# Fitting a minibinder to a DUF424 protein from Caldisphaera

The starting design is an 83-residue minibinder built from beta strands and a helix. It has no well-defined position on its target, a DUF424 domain-containing protein from Caldisphaera.

Target: MSYYINIINLETGEIMISMADKEIIGKKFEQRDGIVIDVDQNFYGSKLVDDEEALIYLKSADILILTGSKIVDMAIKEGIVNPDSVLEINGVKHVQVYKFAF

Starting binder: EEEIIKFHFDPSGTGKRKYASMDAIVYRNEDGSVDIELTVRTSDGDEYVKRVNVPPSDASSLNDIKLAVAEKLTEFVREIERR

The predicted pose of the binder on its target:
């Protein structure tokens, strides 16, 4: 089992991490109203991590962009993601999280 | 200008203010730049809106636009926290 990951350092100093389930990389998902989830490998990265490593990144990032039911469900289980914020298109879950720490 | 993408961020954090939603709408301009309209709503009902322009060199790919949105949203939230 594997998740693609990309680690992006913002100019403001925050760490943005994008992760996608391996099985859906490179796919696009569209609703009738034209909304598209594009699981672009350039954005989600080419590095693969397992569940244990993925959880470490979920906890450490300032901004998360997660696509795929496996990674999103893991983040919900760990209390990192509010399920009410999850977009679901054709059975694929997507969420963006801004962790505002003071 | 033409709307090309919307972002919705889940505000998860422990800042001094509780946030209800954070959204960005991206518009492509005729010169190739993009405008990002940021809307931040607080749980107590306040709404903050800011529109910023990003030059074409920083908006040439979807990845560039995603990065720009995250950076501009971060800056805007910090401005709101200073108020």
């Amino acid at each position: 089992m594997s998740y693609y990951i990309n680690i992006i350092n913002l100019e403001t100093g925050e760490i943005m991490i994008s992760m996608a389930d391996k099985e859906i990389i490179g796919k696009k998902f569209e609703q009738r109203d034209g909304i598209v989830i594009d699981v672009d490998q350039n954005f989600y990265g080419s590095k693969l991590v397992d569940d244990e490593e993925a959880l470490i990144y979920l906890k450490s990032a300032d901004i998360l962009i997660l696509t795929g039911s496996k990674i999103v469900d893991m983040a919900i289980k760990e209390g990192i993601v509010n399920p009410d914020s999850v977009l679901e298109i054709n059975g694929v879950k997507h969420v963006q999280v801004y962790k505002f720490a003071f | 200008e033409e709307e090309i993408i919307k972002f919705h961020f889940d505000p998860s954090g422990t800042g001094k203010r509780k946030y209800a939603s954070m959204d960005a709408i991206v518009y492509r301009n005729e010169d190739g730049s993009v405008d990002i309209e940021l809307t931040v709503r607080t749980s107590d009902g306040d709404e903050y809106v800011k529109r910023v322009n990003v030059p074409p060199s920083d908006a040439s790919s979807l990845n560039d636009i995603k990065l720009a949105v995250a950076e501009k949203l971060t800056e805007f939230v910090r401005e709101i926290e200073r108020r």

Nothing here is measured in a lab: the structures are computed, and each effect is judged from a prediction of the interface. Every mutation is in the binder, and each mutant is compared with the parent, the best design up to that point.

## 1. What do phenylalanine 7 to methionine and aspartate 10 to asparagine do?

Result: The pair is predicted to leave the stability of the complex about the same. The mutations remove an aromatic ring from the first strand and a charge from the second, but neither design docks convincingly, so there are no reliable contacts to compare. The parent stays.

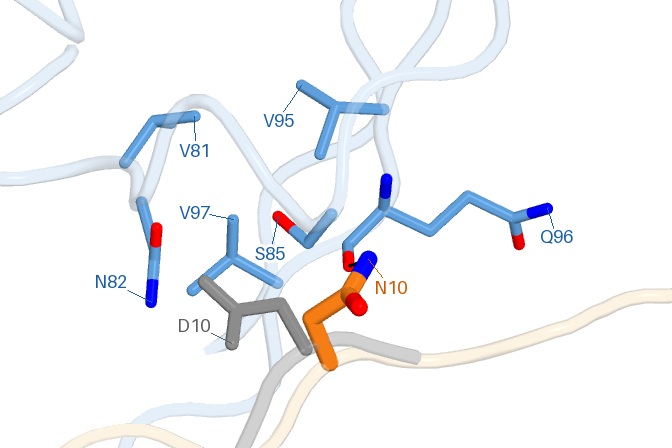
Aspartate 10 to asparagine near target Asn82, Ser85 and Gln96, with the old side chain gray, the new one orange and target residues blue, as in every close-up. The close-ups each come from a single predicted structure, whose polar contacts are dashed; only those that persist from model to model count as bonds in the text.

## 2. What about lysine 66 to proline?

Result: Predicted stability is essentially unchanged. Proline lacks a backbone NH and usually strains a helix such as this one, but with the binder still unplaced, the test says little about the interface. The mutation is dropped.

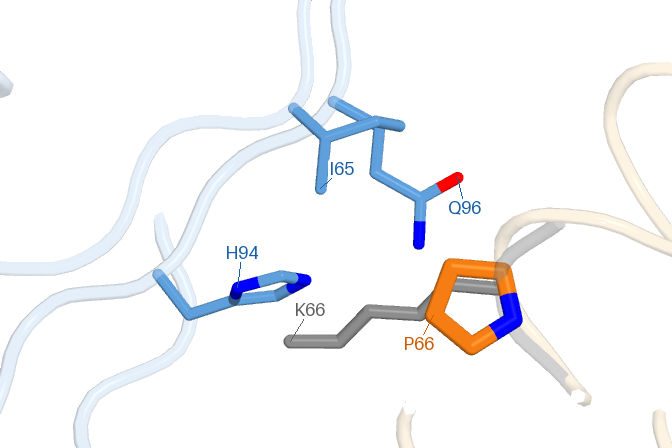
Lysine 66 to proline near target Ile65, His94 and Gln96, with the old binder laid onto the new pose.

## 3. How do tyrosine 19 to glutamine and leucine 62 to proline fare?

Result: Together they are predicted to stabilize the complex, and this mutant becomes the parent. The binder now has a defined pose. Pro62 rests against target Val36, while Gln19, in a loop, makes no lasting contact with the target. Proline often suits the start of a helix, where this one sits, though the pairing prevents assigning credit.

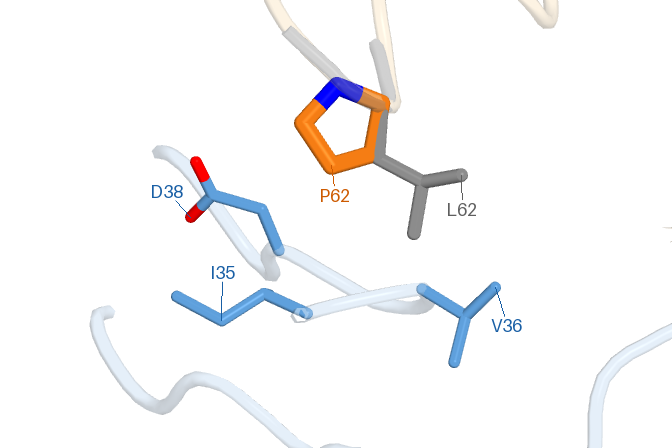
Leucine 62 to proline beside target Ile35, Val36 and Asp38, with the old binder laid onto the new pose.

## 4. What follows from serine 12 to histidine and leucine 67 to glycine?

Result: This mutant is predicted to destabilize the complex severely and is discarded. The defined pose disappears. Ser12, on the second strand, only grazes target Gly79, Ile80 and Lys99, whereas Leu67 lies against target Met16. Glycine removes that hydrophobic contact and may loosen the helix, although the bulkier histidine could contribute too.

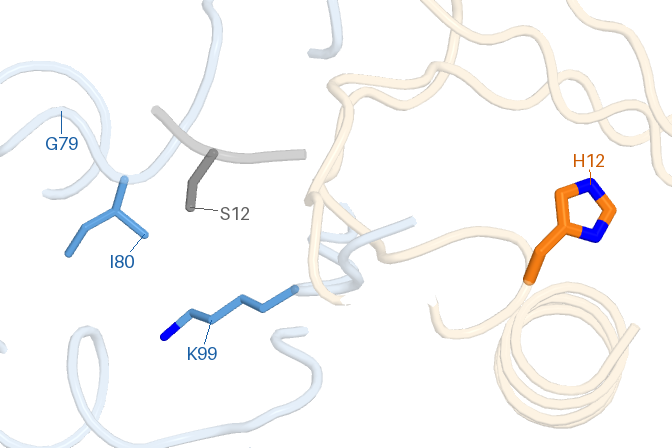
Serine 12 to histidine near target Gly79, Ile80 and Lys99, with the mutant laid onto the parent's pose.

## 5. What do proline 11 to phenylalanine, serine 12 to threonine and lysine 66 to valine do?

Result: The trio is predicted to stabilize the complex greatly, and all three carry forward. Pro11 only brushes target Tyr98 and Phe100, while Phe11 settles against target Phe100 and Phe102. Thr12 touches target Phe100 lightly. On the helix, Val66 trades lysine's contact with target His94 for hydrophobic Phe43 and Ile65.

Binder Thr14 and Lys16 gain backbone hydrogen bonds to the target's tail, while Ala70 loses its bond to target Tyr98. Better strand-forming residues and more nonpolar packing plausibly both help.

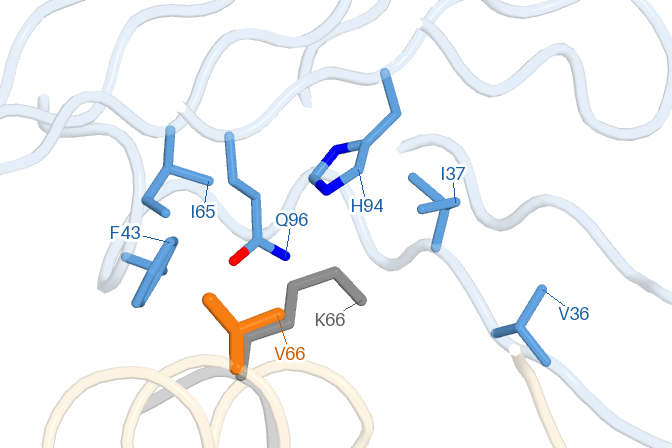
Lysine 66 to valine among target Phe43, Ile65 and His94.

## 6. How about aspartate 10 to asparagine with glutamine 19 to tyrosine?

Result: The prediction is a more stable complex, making this the new parent. Asp10 lies against target Asn82, its backbone bonded to target Ser85. Asn10 instead hydrogen-bonds to the backbone of target Asn82, contacts Val81 and Val97, and pairs backbone to backbone with Gln96 and Tyr98, extending the target's sheet. The tail bonds from binder Thr14 and Lys16 go.

The restored Tyr19 stays off the interface, so asparagine is the likelier cause. Its lack of effect in mutant 1 suggests it needs a binder that already docks.

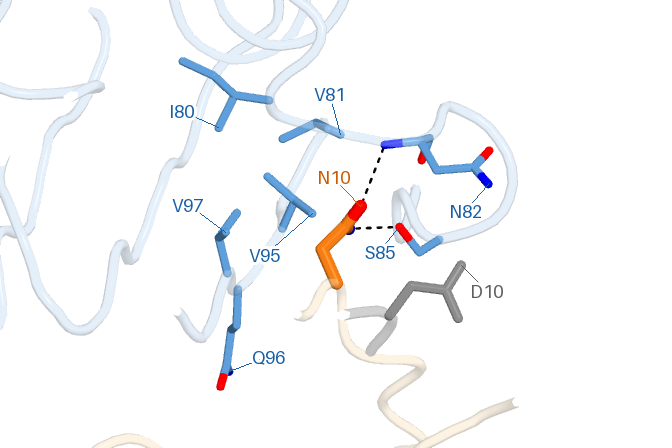
Aspartate 10 to asparagine among target Val81, Asn82, Gln96 and Val97.

## 7. What does valine 69 to isoleucine do?

Result: This single mutation is predicted to stabilize the complex and is kept. Both side chains merely skim target Gln96 and Tyr98, so direct contacts do not explain the gain. Binder Ala70 recovers its backbone hydrogen bond to target Tyr98, hinting that the extra carbon subtly adjusts how the helix sits.

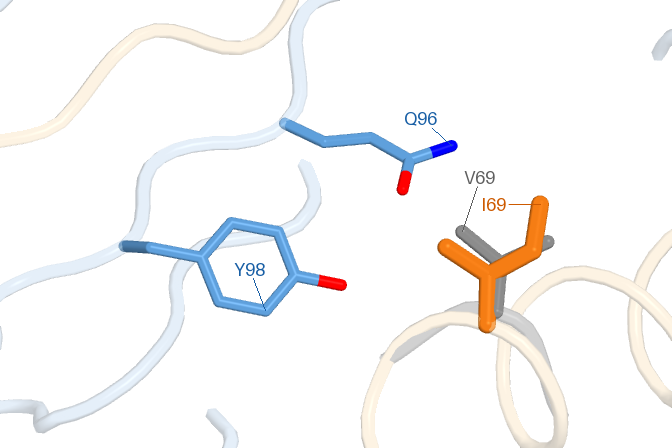
Valine 69 to isoleucine near target Gln96 and Tyr98.

## 8. What comes of asparagine 10 to phenylalanine and glutamate 71 to aspartate?

Result: A large destabilization is predicted, so the parent stands. Phe10 still touches target Asn82 but cannot reproduce asparagine's side-chain hydrogen bonds to the backbone of target Ile80 and Asn82. Strand pairing with the target is lost at binder positions 10 and 12. On the helix, Asp71 no longer sits near the like charge of target Glu11, which leaves the bulky ring as the likelier problem.

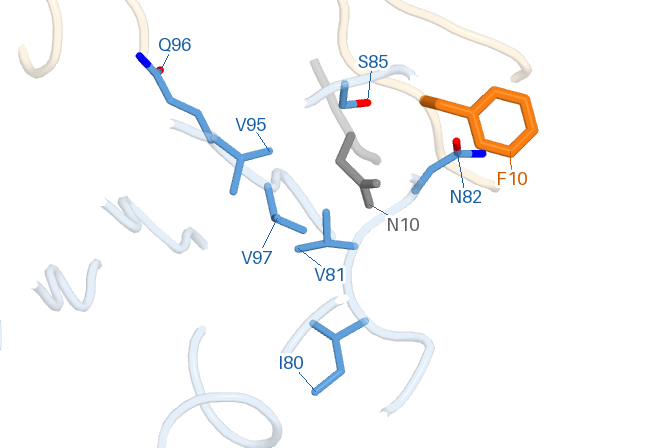
Asparagine 10 to phenylalanine among target Ile80, Asn82, Ser85 and Gln96.

## 9. What about phenylalanine 9 to glutamine and alanine 70 to methionine?

Result: These are predicted to destabilize the complex, and neither is kept. Phe9, between the first two strands, lies on target Gln96 and Tyr98; glutamine still touches Tyr98 and bonds to Gln96 and Ser85. Met70 reaches further, to target Met16, Ile63 and Ile65, but loses the backbone bond to Tyr98. The added contacts may not repay the lost ring, or methionine may crowd the helix.

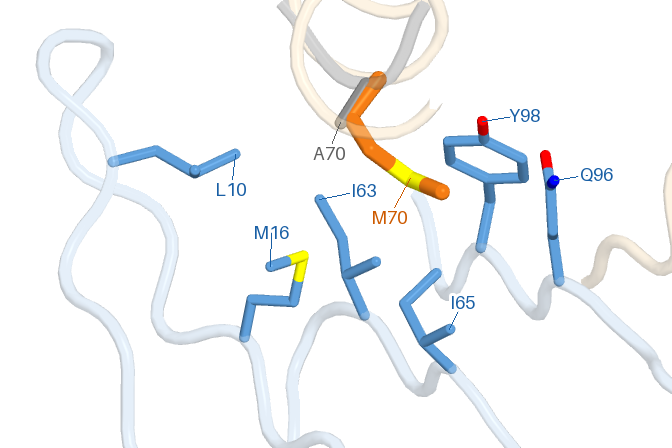
Alanine 70 to methionine among target Met16, Ile63, Ile65 and Tyr98.

## 10. How do threonine 12 to arginine and isoleucine 69 to valine compare?

Result: The complex is predicted to be less stable, and the parent remains. Arg12 keeps the strand pairing with target Tyr98 and Phe100 but brings a positive charge next to target Lys99. Binder Asn10 and Ala70 each lose a hydrogen bond. Repulsion is plausible, yet undoing the gain of mutant 7 could be enough alone.

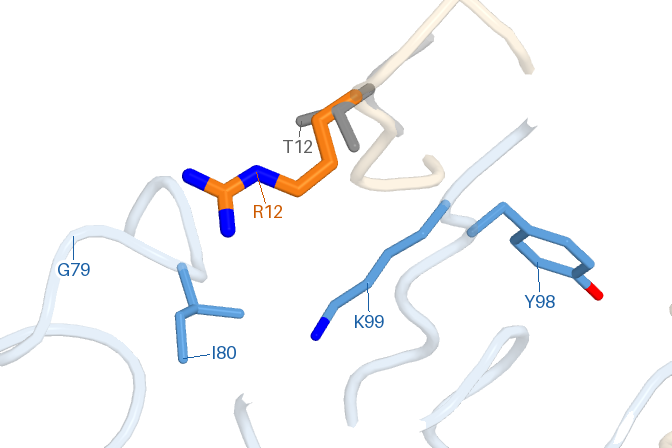
Threonine 12 to arginine beside target Tyr98 and Lys99.

## 11. What do phenylalanine 9 to arginine and proline 62 to phenylalanine do?

Result: They are predicted to destabilize the complex sharply and are set aside. Arg9 keeps its contacts with target Gln96 and Tyr98 and adds a bond to Gln96. Phe62 leaves target Asp38 and spreads onto Ile37, Leu87 and His94. Binder Asn10 loses its pairing with target Gln96, suggesting that one or both mutations nudge the strand out of place.

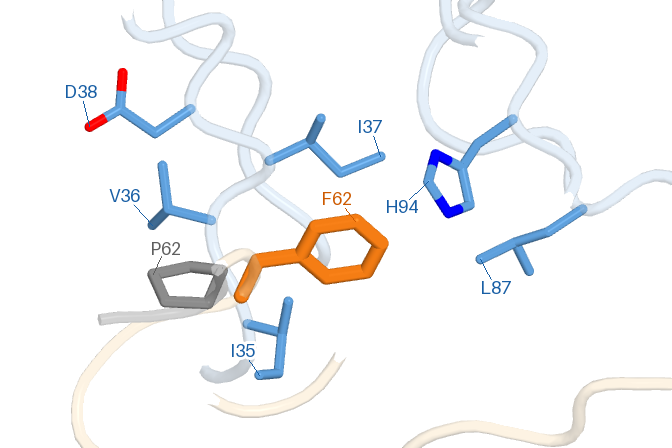
Proline 62 to phenylalanine among target Ile35, Val36, Ile37 and His94.

## 12. And asparagine 10 to aspartate with proline 62 to phenylalanine?

Result: This combination is predicted to destabilize the complex and goes no further. Asp10 preserves the strand pairing but loses the bond to target Ile80's backbone, as expected if that bond needs asparagine's amide as a donor. Phe62 again exchanges target Asp38 for Ile37 and His94, and binder Ile5 shifts from target Val36 to Ile35. Either mutation could be responsible.

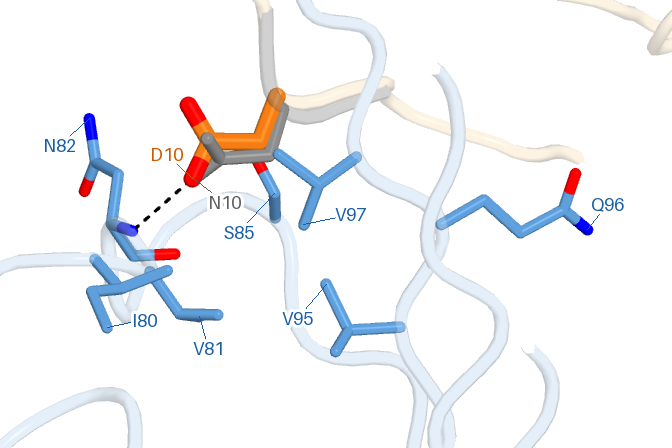
Asparagine 10 to aspartate among target Ile80, Asn82, Ser85 and Gln96.

## 13. What does phenylalanine 7 to glutamate do?

Result: On its own, it is predicted to destabilize the complex strongly, so Phe7 stays. From the first strand, the ring covers target Leu87, His94 and Gln96. Glutamate offers only a hydrogen bond to Gln96, and binder Ile5 also loses target Leu87. A charged group appears to be a poor substitute for nonpolar cover here.

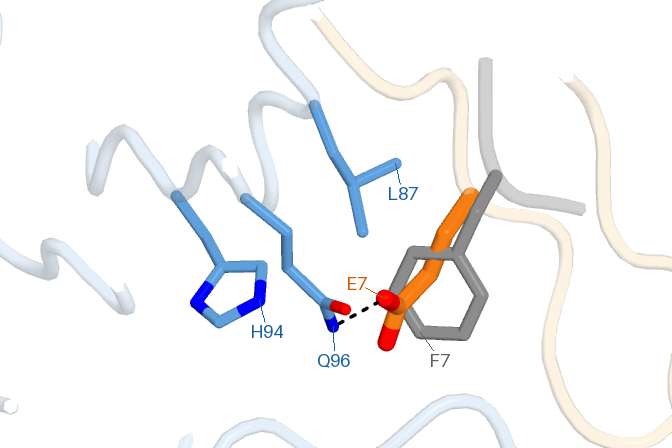
Phenylalanine 7 to glutamate beside target Leu87, His94 and Gln96.

## 14. What about alanine 70 to glycine?

Result: Little change in stability is predicted, and the parent is retained. Gly70 gives up packing against target Tyr98 but keeps the backbone hydrogen bond to it. Binder Ile69 adds another, and Glu71 reaches target Leu10 and Thr12. The methyl group seems dispensable, perhaps because the helix can settle closer without it.

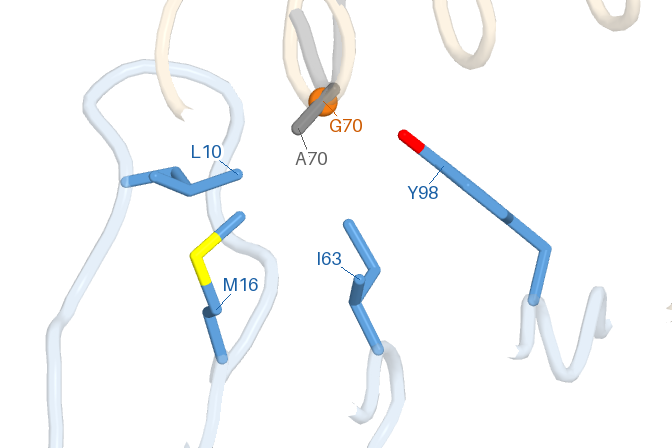
Alanine 70 to glycine near target Leu10, Met16 and Tyr98.

## 15. What effect does glutamate 71 to glutamine have?

Result: The mutation is predicted to be roughly neutral and is not adopted. It removes a negative charge near target Glu11, leaving only glancing contact with that residue and target Thr12. The apparent repulsion probably costs little at this edge of the interface, where water can screen it.

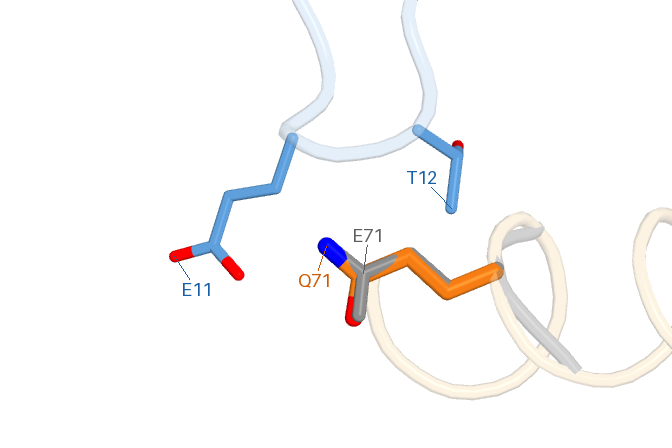
Glutamate 71 to glutamine near target Glu11 and Thr12.

## 16. How do isoleucine 69 to valine and valine 77 to leucine fare?

Result: Destabilization of the complex is predicted, and both are rejected. Further along the helix, Leu77 meets the same target rings as valine, Phe100 and Phe102. Binder Thr14 gains backbone bonds to them, while Asn10 loses its bond to target Ile80. Reverting position 69 may account for the decline, although Ala70 keeps its hydrogen bond this time, so that bond cannot fully explain the preference for isoleucine.

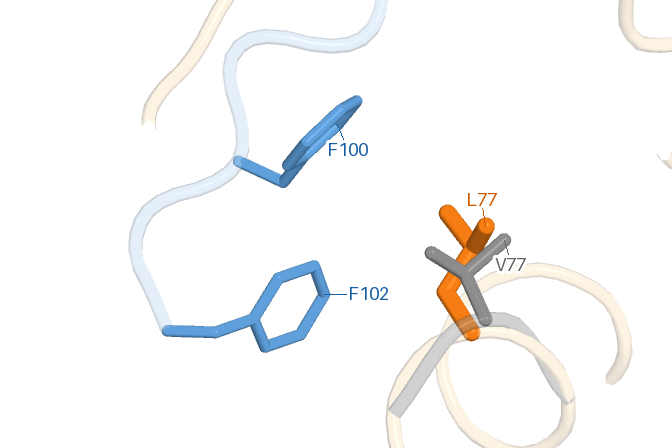
Valine 77 to leucine against target Phe100 and Phe102.

## 17. What do lysine 6 to glutamate and glutamate 81 to lysine do?

Result: The two charge reversals are predicted to destabilize the complex, and the parent stays. Position 6, on the first strand, grazes target Leu87 either way. At the helix end, Lys81 keeps its contact with target Phe102 and adds a bond to its backbone, while binder His8 loses target Ser85. These small shifts offer no clear explanation.

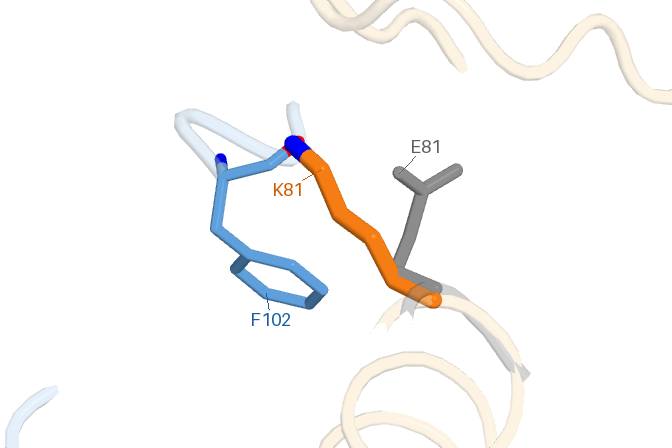
Glutamate 81 to lysine beside target Phe102.

## What this target wants

The best design overall is mutant 7, whose confidently modelled complex is predicted to be far more stable than the starting one. It carries Asn10, Phe11, Thr12, Pro62, Val66 and Ile69, with the original Tyr19 restored.

Final binder: EEEIIKFHFNFTGTGKRKYASMDAIVYRNEDGSVDIELTVRTSDGDEYVKRVNVPPSDASSPNDIVLAIAEKLTEFVREIERR

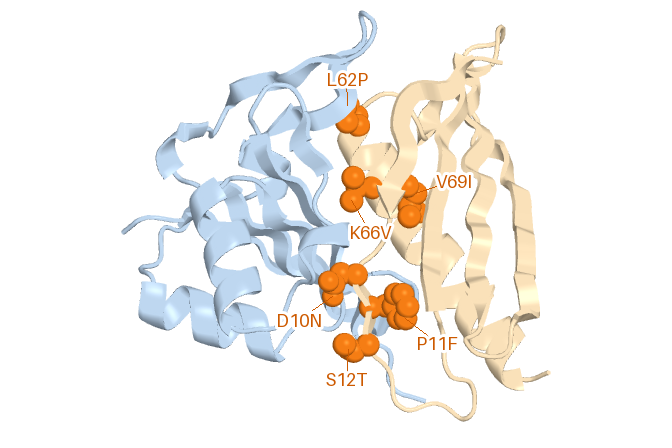
The final complex, with the target pale blue, the binder pale orange and side chains that differ from the start as orange spheres.

The predictions favor a binder that extends the target's sheet, with positions 10 and 12 pairing along target Gln96, Tyr98 and Phe100. Position 10 is best served by asparagine, whose small amide also reaches the backbone of target Ile80 and Asn82. Aromatic rings flank it: Phe7 over target Leu87 and His94, and Phe9 and Phe11 against target Tyr98.

On the helix, the favored pattern is compact Pro62 by target Val36, nonpolar Val66 and Leu67 over target Ile65, Met16 and Phe43, isoleucine at 69, and a small residue at 70. Val77 meets the target's aromatic tail, and Arg78 forms a salt bridge with target Glu14. The charge at 71 matters little.

The clearest thing to avoid is replacing Phe7 with an acidic residue. On evidence from paired mutations only, the predictions also disfavor bulky rings at 10 or 62, polar replacements for Phe9, arginine at 12 and glycine at 67. Several mutants add contacts yet are predicted to be less stable, so preserving the strand pairing and the nonpolar fit around it looks more useful than touching more of the target.